The starting design is an antibody Fv that sits against strands and loops of a bacterial cupin type-2 domain-containing protein. Every structure and binding effect described here is computed rather than measured.

Target: MDADQPVTLVRSTDRVEGEHTPGMKREQAIAVPGMWAGLVRTDAHTTTGWHHHADYETSIYVVHGSLRMDFGPGGTDTVQAGPGDFLHVPKGAIHREGNPGDEESQIIVVRAGSGPAVVNVDGPA

Starting design, numbered sequentially along each chain: VH: EVQLVESGAEVKKPGSSVKVSCKASGDSFKYFIISWVRQAPGQGLEWMGGITLYEDTTNYAQKFQGRVTITADESTSTAYMELSSLRSEDTAVYYCARVFQLEGVPPPQDNTMDVWGQGTTVTVSS VL: QSALTQPASVSGSLGQSVTISCTGSSSVNIGRNIVSWYQQHPGKAPNLMIYDSYRYPGVSNRFSGSKSGNTASLTISGLQAEDEADYYCSSVDSSYENVFGGGTKLTVL

The predicted pose of the binder on its target:
């Protein structure tokens, strides 16, 4: 149908304001049907509440600082990622993430899928 | 792109009940949190309660506890609010609204409402 | 006693700026909870303008929100005739109920 759509460039200075939440600023680069991509800056010692992304999968790449993610049954599984690391968050996976470090972190987030981008929950079972 | 369409105006007698419907477009209804808000003539907005579809839980404002029942039917993407034992002061416009879910900021910290129905006028008169 | 206090009315001239305040009682912690601002024209449903200090997508950059202490503020710059409406703030009280301010009628002179 739209196979002739051009390649587009989003320069670092052309990212637009995305959703902001306490301690987290989102800079949108790409928003098309089926994909969102942006840079997320997270204040030191900031942690989100528990959520999932419904039918979106999420790829995270750490540019600067650190990222901690809690997940799994009872919320007891934990990973911590640093610059150069990737994380994959599957569809429906309940998690919470944050910046455990003492300086602002920067990550690239790519979401692929459909439906609502966020479903907040009390936690994993 | 999500729209909420409410049922038509109602005229009711004191002591009766009213049930307002709120139909969501699209196929994401099962992930919604739907709130109900009313506005009496010339008055402000008043929250009545809500339903979290994916947890199948309801909460009600204390003022309406015992008189309001909020339900939903996922097969028709429709939420319902029923108010019983109607009084003249229940004359109002009744809105349904979807809670705008901010990533990692669950209730109680956030009950922001981004998509609103058009409102249903309920008149209670003898 | 209203849990969120707004002035009953404010006015401003075309092209000027106005600020509408929303102050929480002891039962509302504006600093810990999201405060939202809604615009309502007569006969219409409310429209979300601001959540916390951020514009809802599609809202003009003439609208801005801020919070300090237990007070939130909505500022509208470059006032236009269509900005004449009622404005409500909303947050969550200590009993986890959604609460609205009493509303502010903005008149554009």
């Amino acid at each position: 149908m739209d196979a002739d759509q051009p390649v587009t460039l989003v320069r670092s200075t052309d990212r637009v304001e995305g959703e902001h939440t306490p301690g987290m600023k989102r800079e949108q680069a790409i928003a098309v049907p089926g994909m969102w991509a942006g840079l997320v800056r997270t204040d030191a010692h900031t942690t989100t509440g528990w959520h999932h992304h419904a039918d979106y999968e999420t790829s995270i790449y750490v540019v600067h600082g650190s990222l901690r993610m809690d997940f799994g049954p009872g919320g007891t599984d934990t990973v911590q990622a640093g610059p150069g690391d990737f994380l994959h968050v599957p569809k429906g996976a309940i998690h919470r993430e944050g910046n455990p470090g003492d300086e602002e972190s920067q990550i690239i987030v790519v979401r692929a899928g459909s439906g609502p981008a966020v479903v907040n929950v009390d936690g994993p079972a | 792109e999500v729209q909420l369409v409410e049922s038509g105006a109602e005229v009711k007698k004191p002591g009766s009940s009213v049930k307002v419907s709120c139909k969501a477009s699209g196929d994401s209804f099962k992930y919604f949190i739907i709130s109900w808000v009313r506005q009496a003539p010339g008055q402000g907005l008043e929250w009545m309660g809500g339903i979290t579809l994916y947890e199948d839980t309801t909460n009600y404002a204390q003022k309406f506890q015992g008189r309001v029942t909020i339900t939903a039917d996922e097969s028709t993407s429709t939420a319902y609010m029923e108010l019983s034992s109607l009084r003249s002061e229940d004359t109002a416009v009744y809105y349904c609204a979807r809670v705008f879910q901010l990533e990692g900021v669950p209730p109680p910290q956030d009950n922001t409402m981004d998509v609103w129905g058009q409102g249903t006028t309920v008149t209670v008169s003898s | 006693q209203s849990a969120l206090t707004q002035p009953a009315s404010v006015s401003g001239s075309l092209g000027q700026s106005v600020t509408i305040s929303c102050t929480g009682s002891s039962s509302v912690n504006i600093g810990r909870n999201i405060v939202s601002w809604y615009q309502q024209h007569p006969g219409k449903a409310p429209n979300l303008m601001i959540y916390d200090s951020y514009r809802y997508p599609g809202v003009s950059n003439r609208f801005s929100g801020s919070k300090s202490g237990n007070t939130a503020s909505l500022t509208i710059s470059g006032l236009q005739a269509e900005d004449e409406a009622d404005y409500y703030c909303s947050s969550v009280d200590s009993s986890y109920e959604n609460v609205f301010g009493g509303g502010t009628k903005l008149t554009v002179l």

CDR-H3 forms the centre of the interface. VH E103 makes salt bridges with target R26 and R111, while VH Q101, L102, G104 and V105 hydrogen-bond to target N120. Alongside, VH Y31 and Y54 pack around target V119. VL Y54 rests on target H20, and VL R55 pairs with target E17.

## Candidate 1

The edits are VH S28N, VH P107I and VL N98G. Only the serine reaches the target, grazing G115 and P116. The combination is predicted to be beneficial and becomes the parent, on which further edits are made. VH N28 now packs against target P116 and VH I107 against target N120, so added packing probably helps.

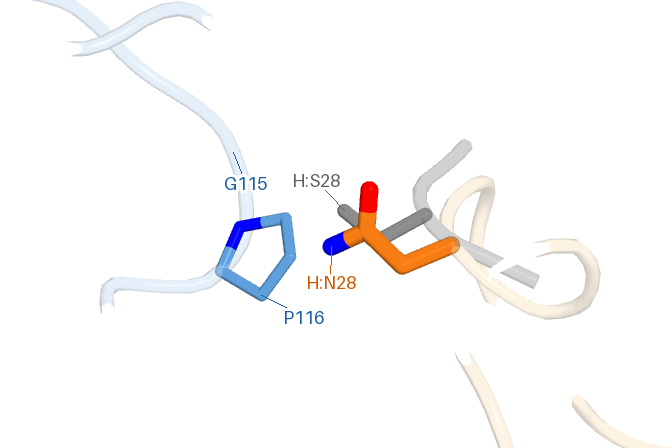
VH S28N beside target G115 and P116, with the old side chain gray, the new one orange and target residues blue. The close-ups each come from a single predicted structure, whose polar contacts are dashed; the text goes by what most predictions agree on, which may be fewer bonds.

## Candidate 2

VH E55F replaces a glutamate hydrogen-bonded to the target D122 backbone, and VH I107L alters a contact with target N120. Predicted affinity falls sharply, and the parent stands. The leucine still meets N120, while the phenylalanine packs against target V121. Trading a polar bond for a bulky ring is the likelier cost.

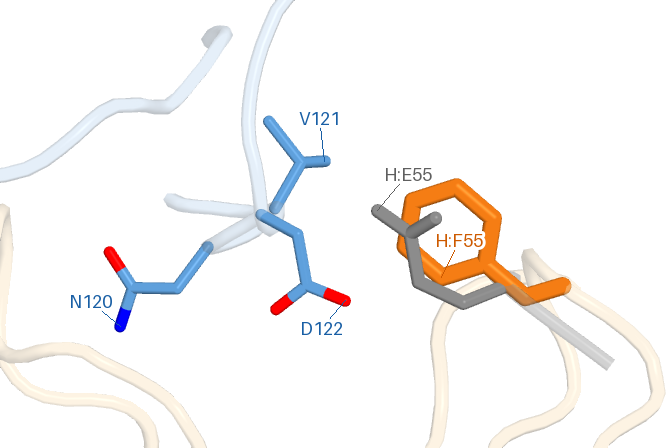
VH E55F with target N120, V121 and D122.

## Candidate 3

VH N28S and I107P revert residues touching target P116 and N120, while VL G98L changes one without steady contact. The result is a predicted loss, and the edits are dropped. The proline still meets N120, but the serine only brushes P116. Looser packing there may outweigh new contacts with target E19 and H20.

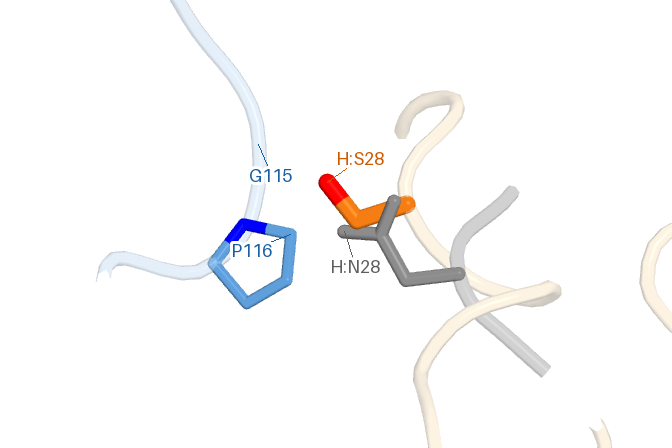
VH N28S with target G115 and P116.

## Candidate 4

VH Y31H changes the ring lying on target A54, P116 and V119. VH L102I changes a side chain resting on target E19. The pair is predicted to be neutral and is not kept. Histidine preserves the tyrosine's contacts, suggesting that another ring can serve. Isoleucine loses the E19 packing but keeps the backbone bond to target N120.

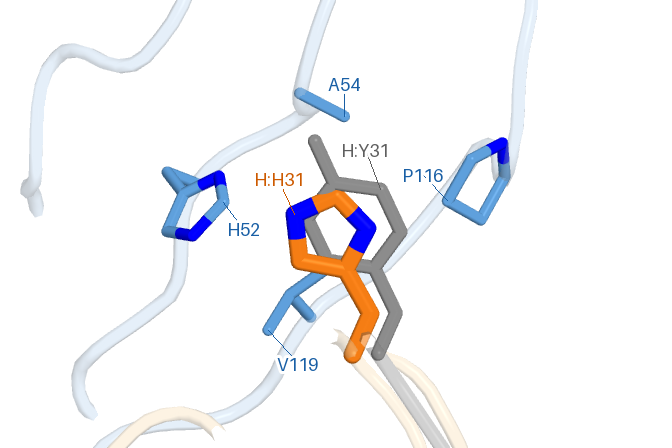
VH Y31H with target H52, A54, P116 and V119.

## Candidate 5

VH P108S and VL S53T alter residues with no stable target contact. Predicted affinity rises, making this the parent. Neither new residue engages the target, although VH F100 now packs against target E19. Replacing proline may let CDR-H3 settle differently, but the contacts offer no direct explanation.

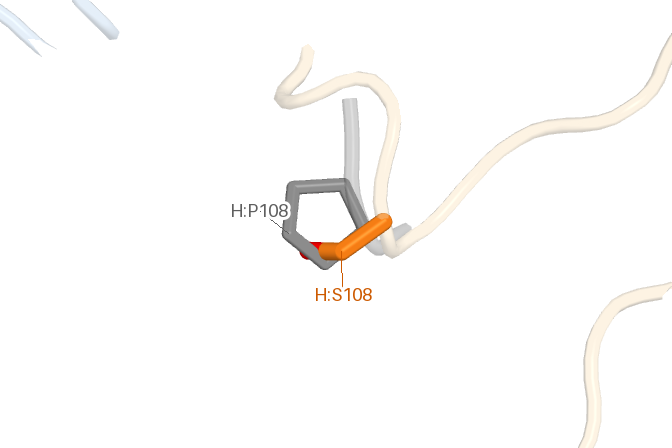
VH P108S, with no target residue close enough to draw.

## Candidate 6

VH N28K replaces the asparagine against target G115 and P116, and VH Q101H replaces the glutamine bonded to the target N120 backbone. Together they are predicted to be deleterious and are discarded. Lysine gains a salt bridge with target D55, while histidine keeps the bond and packs along target V118 to N120. These richer contacts do not explain the loss.

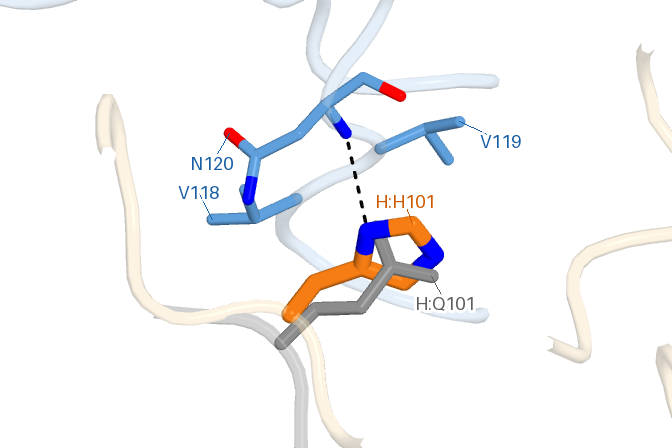
VH Q101H with target V118, V119 and N120.

## Candidate 7

VH Q101H is now paired with VH G104N. Both original residues hydrogen-bond to target N120, and the glycine also bonds backbone to backbone with target G49. A large predicted loss leaves the parent in place. The complex cannot be modelled reliably, so the new contacts are unknown. The close approach to G49 plausibly leaves no room for a side chain.

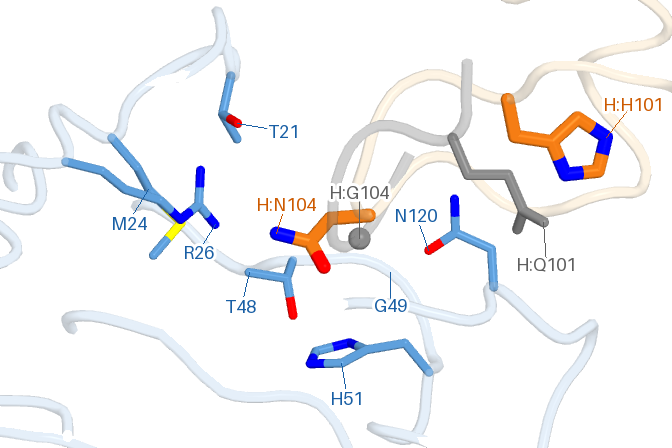
VH G104N and Q101H with target T21, M24, R26, T48, G49, H51 and N120.

## Candidate 8

VH N28S and I107P return without a VL edit. In the parent, the asparagine lies against target G115 and P116, and the isoleucine skims target N120. Predicted affinity falls, so the parent is retained. Serine scarcely reaches P116, and proline makes no lasting contact. This supports VH N28 and I107 as a pair without separating their contributions.

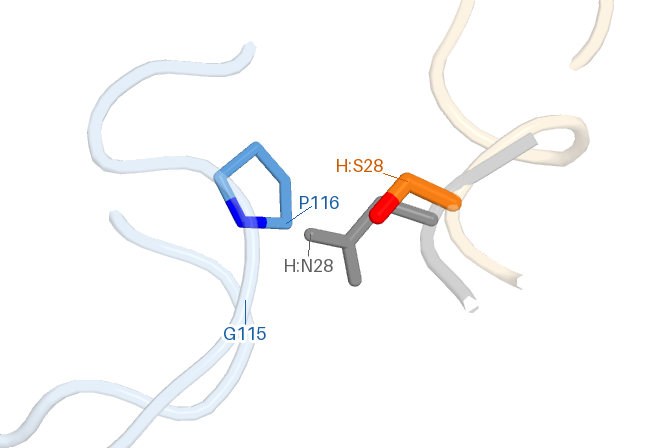
VH N28S beside target G115 and P116.

## Candidate 9

VH Y31D replaces the ring covering target A54, P116 and V119, and VH L102F enlarges a residue whose backbone bonds to target N120. The pair is predicted to be strongly deleterious and is dropped. That bond survives, but aspartate misses A54, and VH Y54 loses its own bond to N120. A carboxylate probably suits this nonpolar patch poorly, though the phenylalanine may contribute.

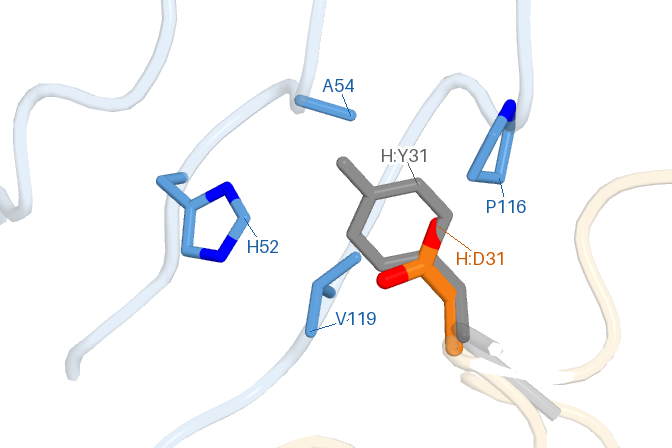
VH Y31D with target H52, A54, P116 and V119.

## Candidate 10

VH F100P removes a ring resting on target E19. VH E103D shortens the acid that bridges target R26 and R111 and touches target H51, H53 and V118. Predicted affinity is essentially unchanged, and the parent stays. Proline leaves E19, while aspartate loses the histidines but keeps both salt bridges. Those bridges, with new packing on target T21 and G49, may account for the tolerance.

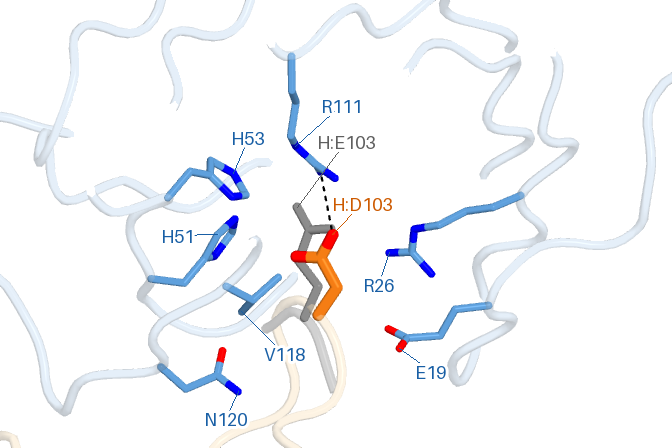
VH E103D with target E19, R26, H51, H53, R111, V118 and N120.

## Candidate 11

VL I34V trims a residue grazing target P22, and VL Y51F removes a framework hydroxyl bonded to the target H20 backbone. A predicted loss follows, and neither edit is kept. Valine has no steady contact, and phenylalanine only brushes H20. The missing hydrogen bond is the likelier cause.

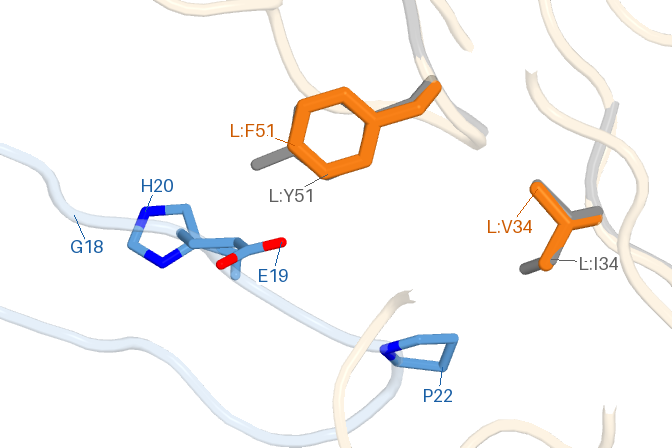
VL Y51F and I34V with target G18, E19, H20 and P22.

## Candidate 12

VH F100L changes the ring on target E19, and VH D110L replaces an acid without stable target contact. The pair gives a predicted gain and becomes the parent. Neither leucine steadily touches the target, but VH V105 regains packing on target T21. The effect is probably indirect, perhaps through loop shape or reduced negative charge.

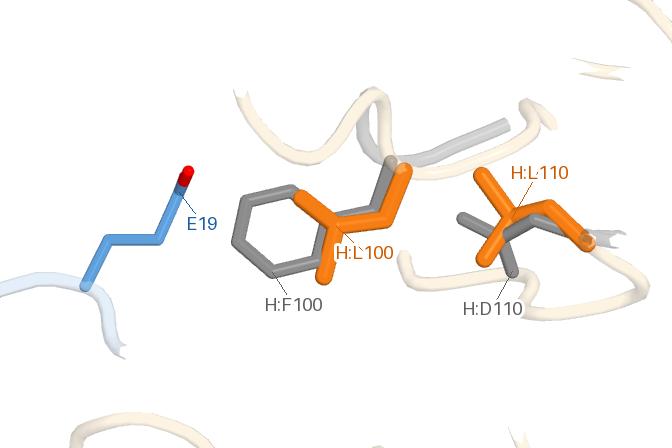
VH F100L and D110L with target E19.

## Candidate 13

VH Y31V shrinks the residue on target A54, P116 and V119, while VH E103D shortens the acid reaching the target's arginines and histidines. Predicted affinity falls, and the parent holds. The salt bridges persist, but contacts from these positions to target A54, H51 and H53 disappear. Because VH E103D was tolerated in candidate 10, the missing ring is the stronger suspect.

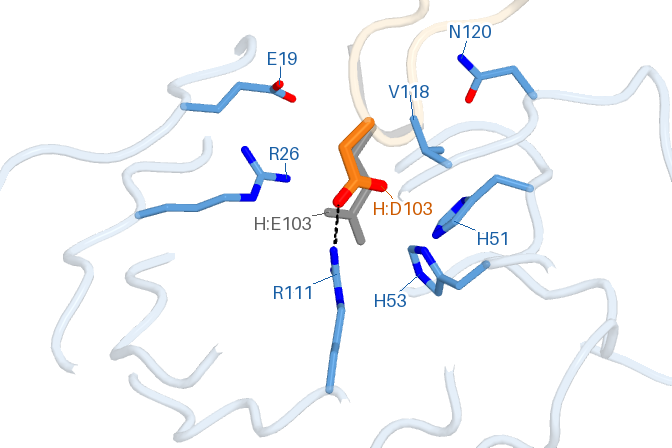
VH E103D among target E19, R26, H51, H53, R111, V118 and N120.

## Candidate 14

VH Q101S and L102H change residues bonded to target N120, the leucine also lying against target E19. The predicted loss is large, and both edits are discarded. Serine bonds to N120 and histidine to E19, yet the leucine's packing is gone, as is that of VH V105 on target T21. The new polar bonds may not repay the cost of shedding water and losing this fit.

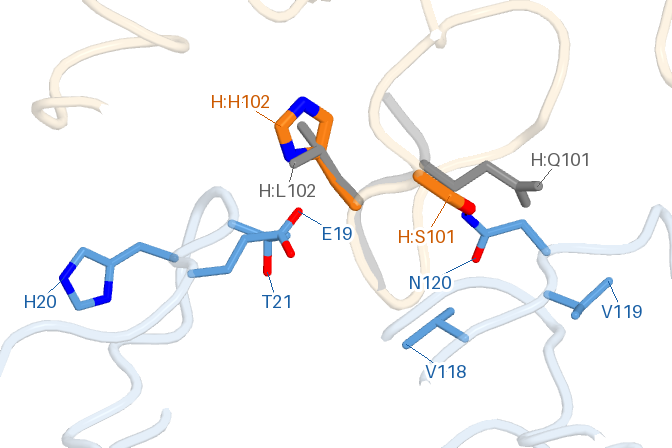
VH L102H and Q101S with target E19, H20, T21, V118, V119 and N120.

## Final design and target preferences

Candidate 12 is the best design, with a confidently modelled interface and a large predicted gain over the start. It carries VH S28N, F100L, P107I, P108S and D110L, plus VL S53T and N98G.

Final design: VH: EVQLVESGAEVKKPGSSVKVSCKASGDNFKYFIISWVRQAPGQGLEWMGGITLYEDTTNYAQKFQGRVTITADESTSTAYMELSSLRSEDTAVYYCARVLQLEGVPISQLNTMDVWGQGTTVTVSS VL: QSALTQPASVSGSLGQSVTISCTGSSSVNIGRNIVSWYQQHPGKAPNLMIYDTYRYPGVSNRFSGSKSGNTASLTISGLQAEDEADYYCSSVDSSYEGVFGGGTKLTVL

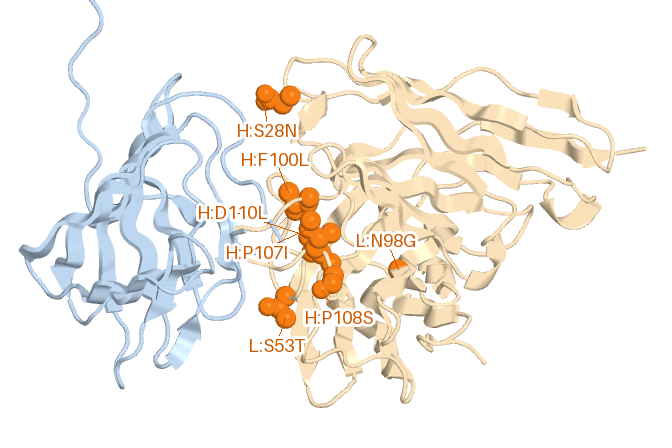
The final complex, with the target pale blue, the binder pale orange and side chains that differ from the start as orange spheres.

The predictions favor a CDR-H3 with an acid at VH 103 facing target R26 and R111, and with VH Q101, L102, G104 and V105 hydrogen-bonding to target N120. Around this core they favor a ring at VH 31 over target A54, P116 and V119, packing from VH N28 and I107, and the VL Y51 hydroxyl at target H20. Edits without direct contact can also help.

They disfavor a side chain at VH 104, replacing VH Q101, a small or acidic residue at VH 31, and phenylalanine at VH 55. Because edits always came in combination, each single-position preference remains an inference.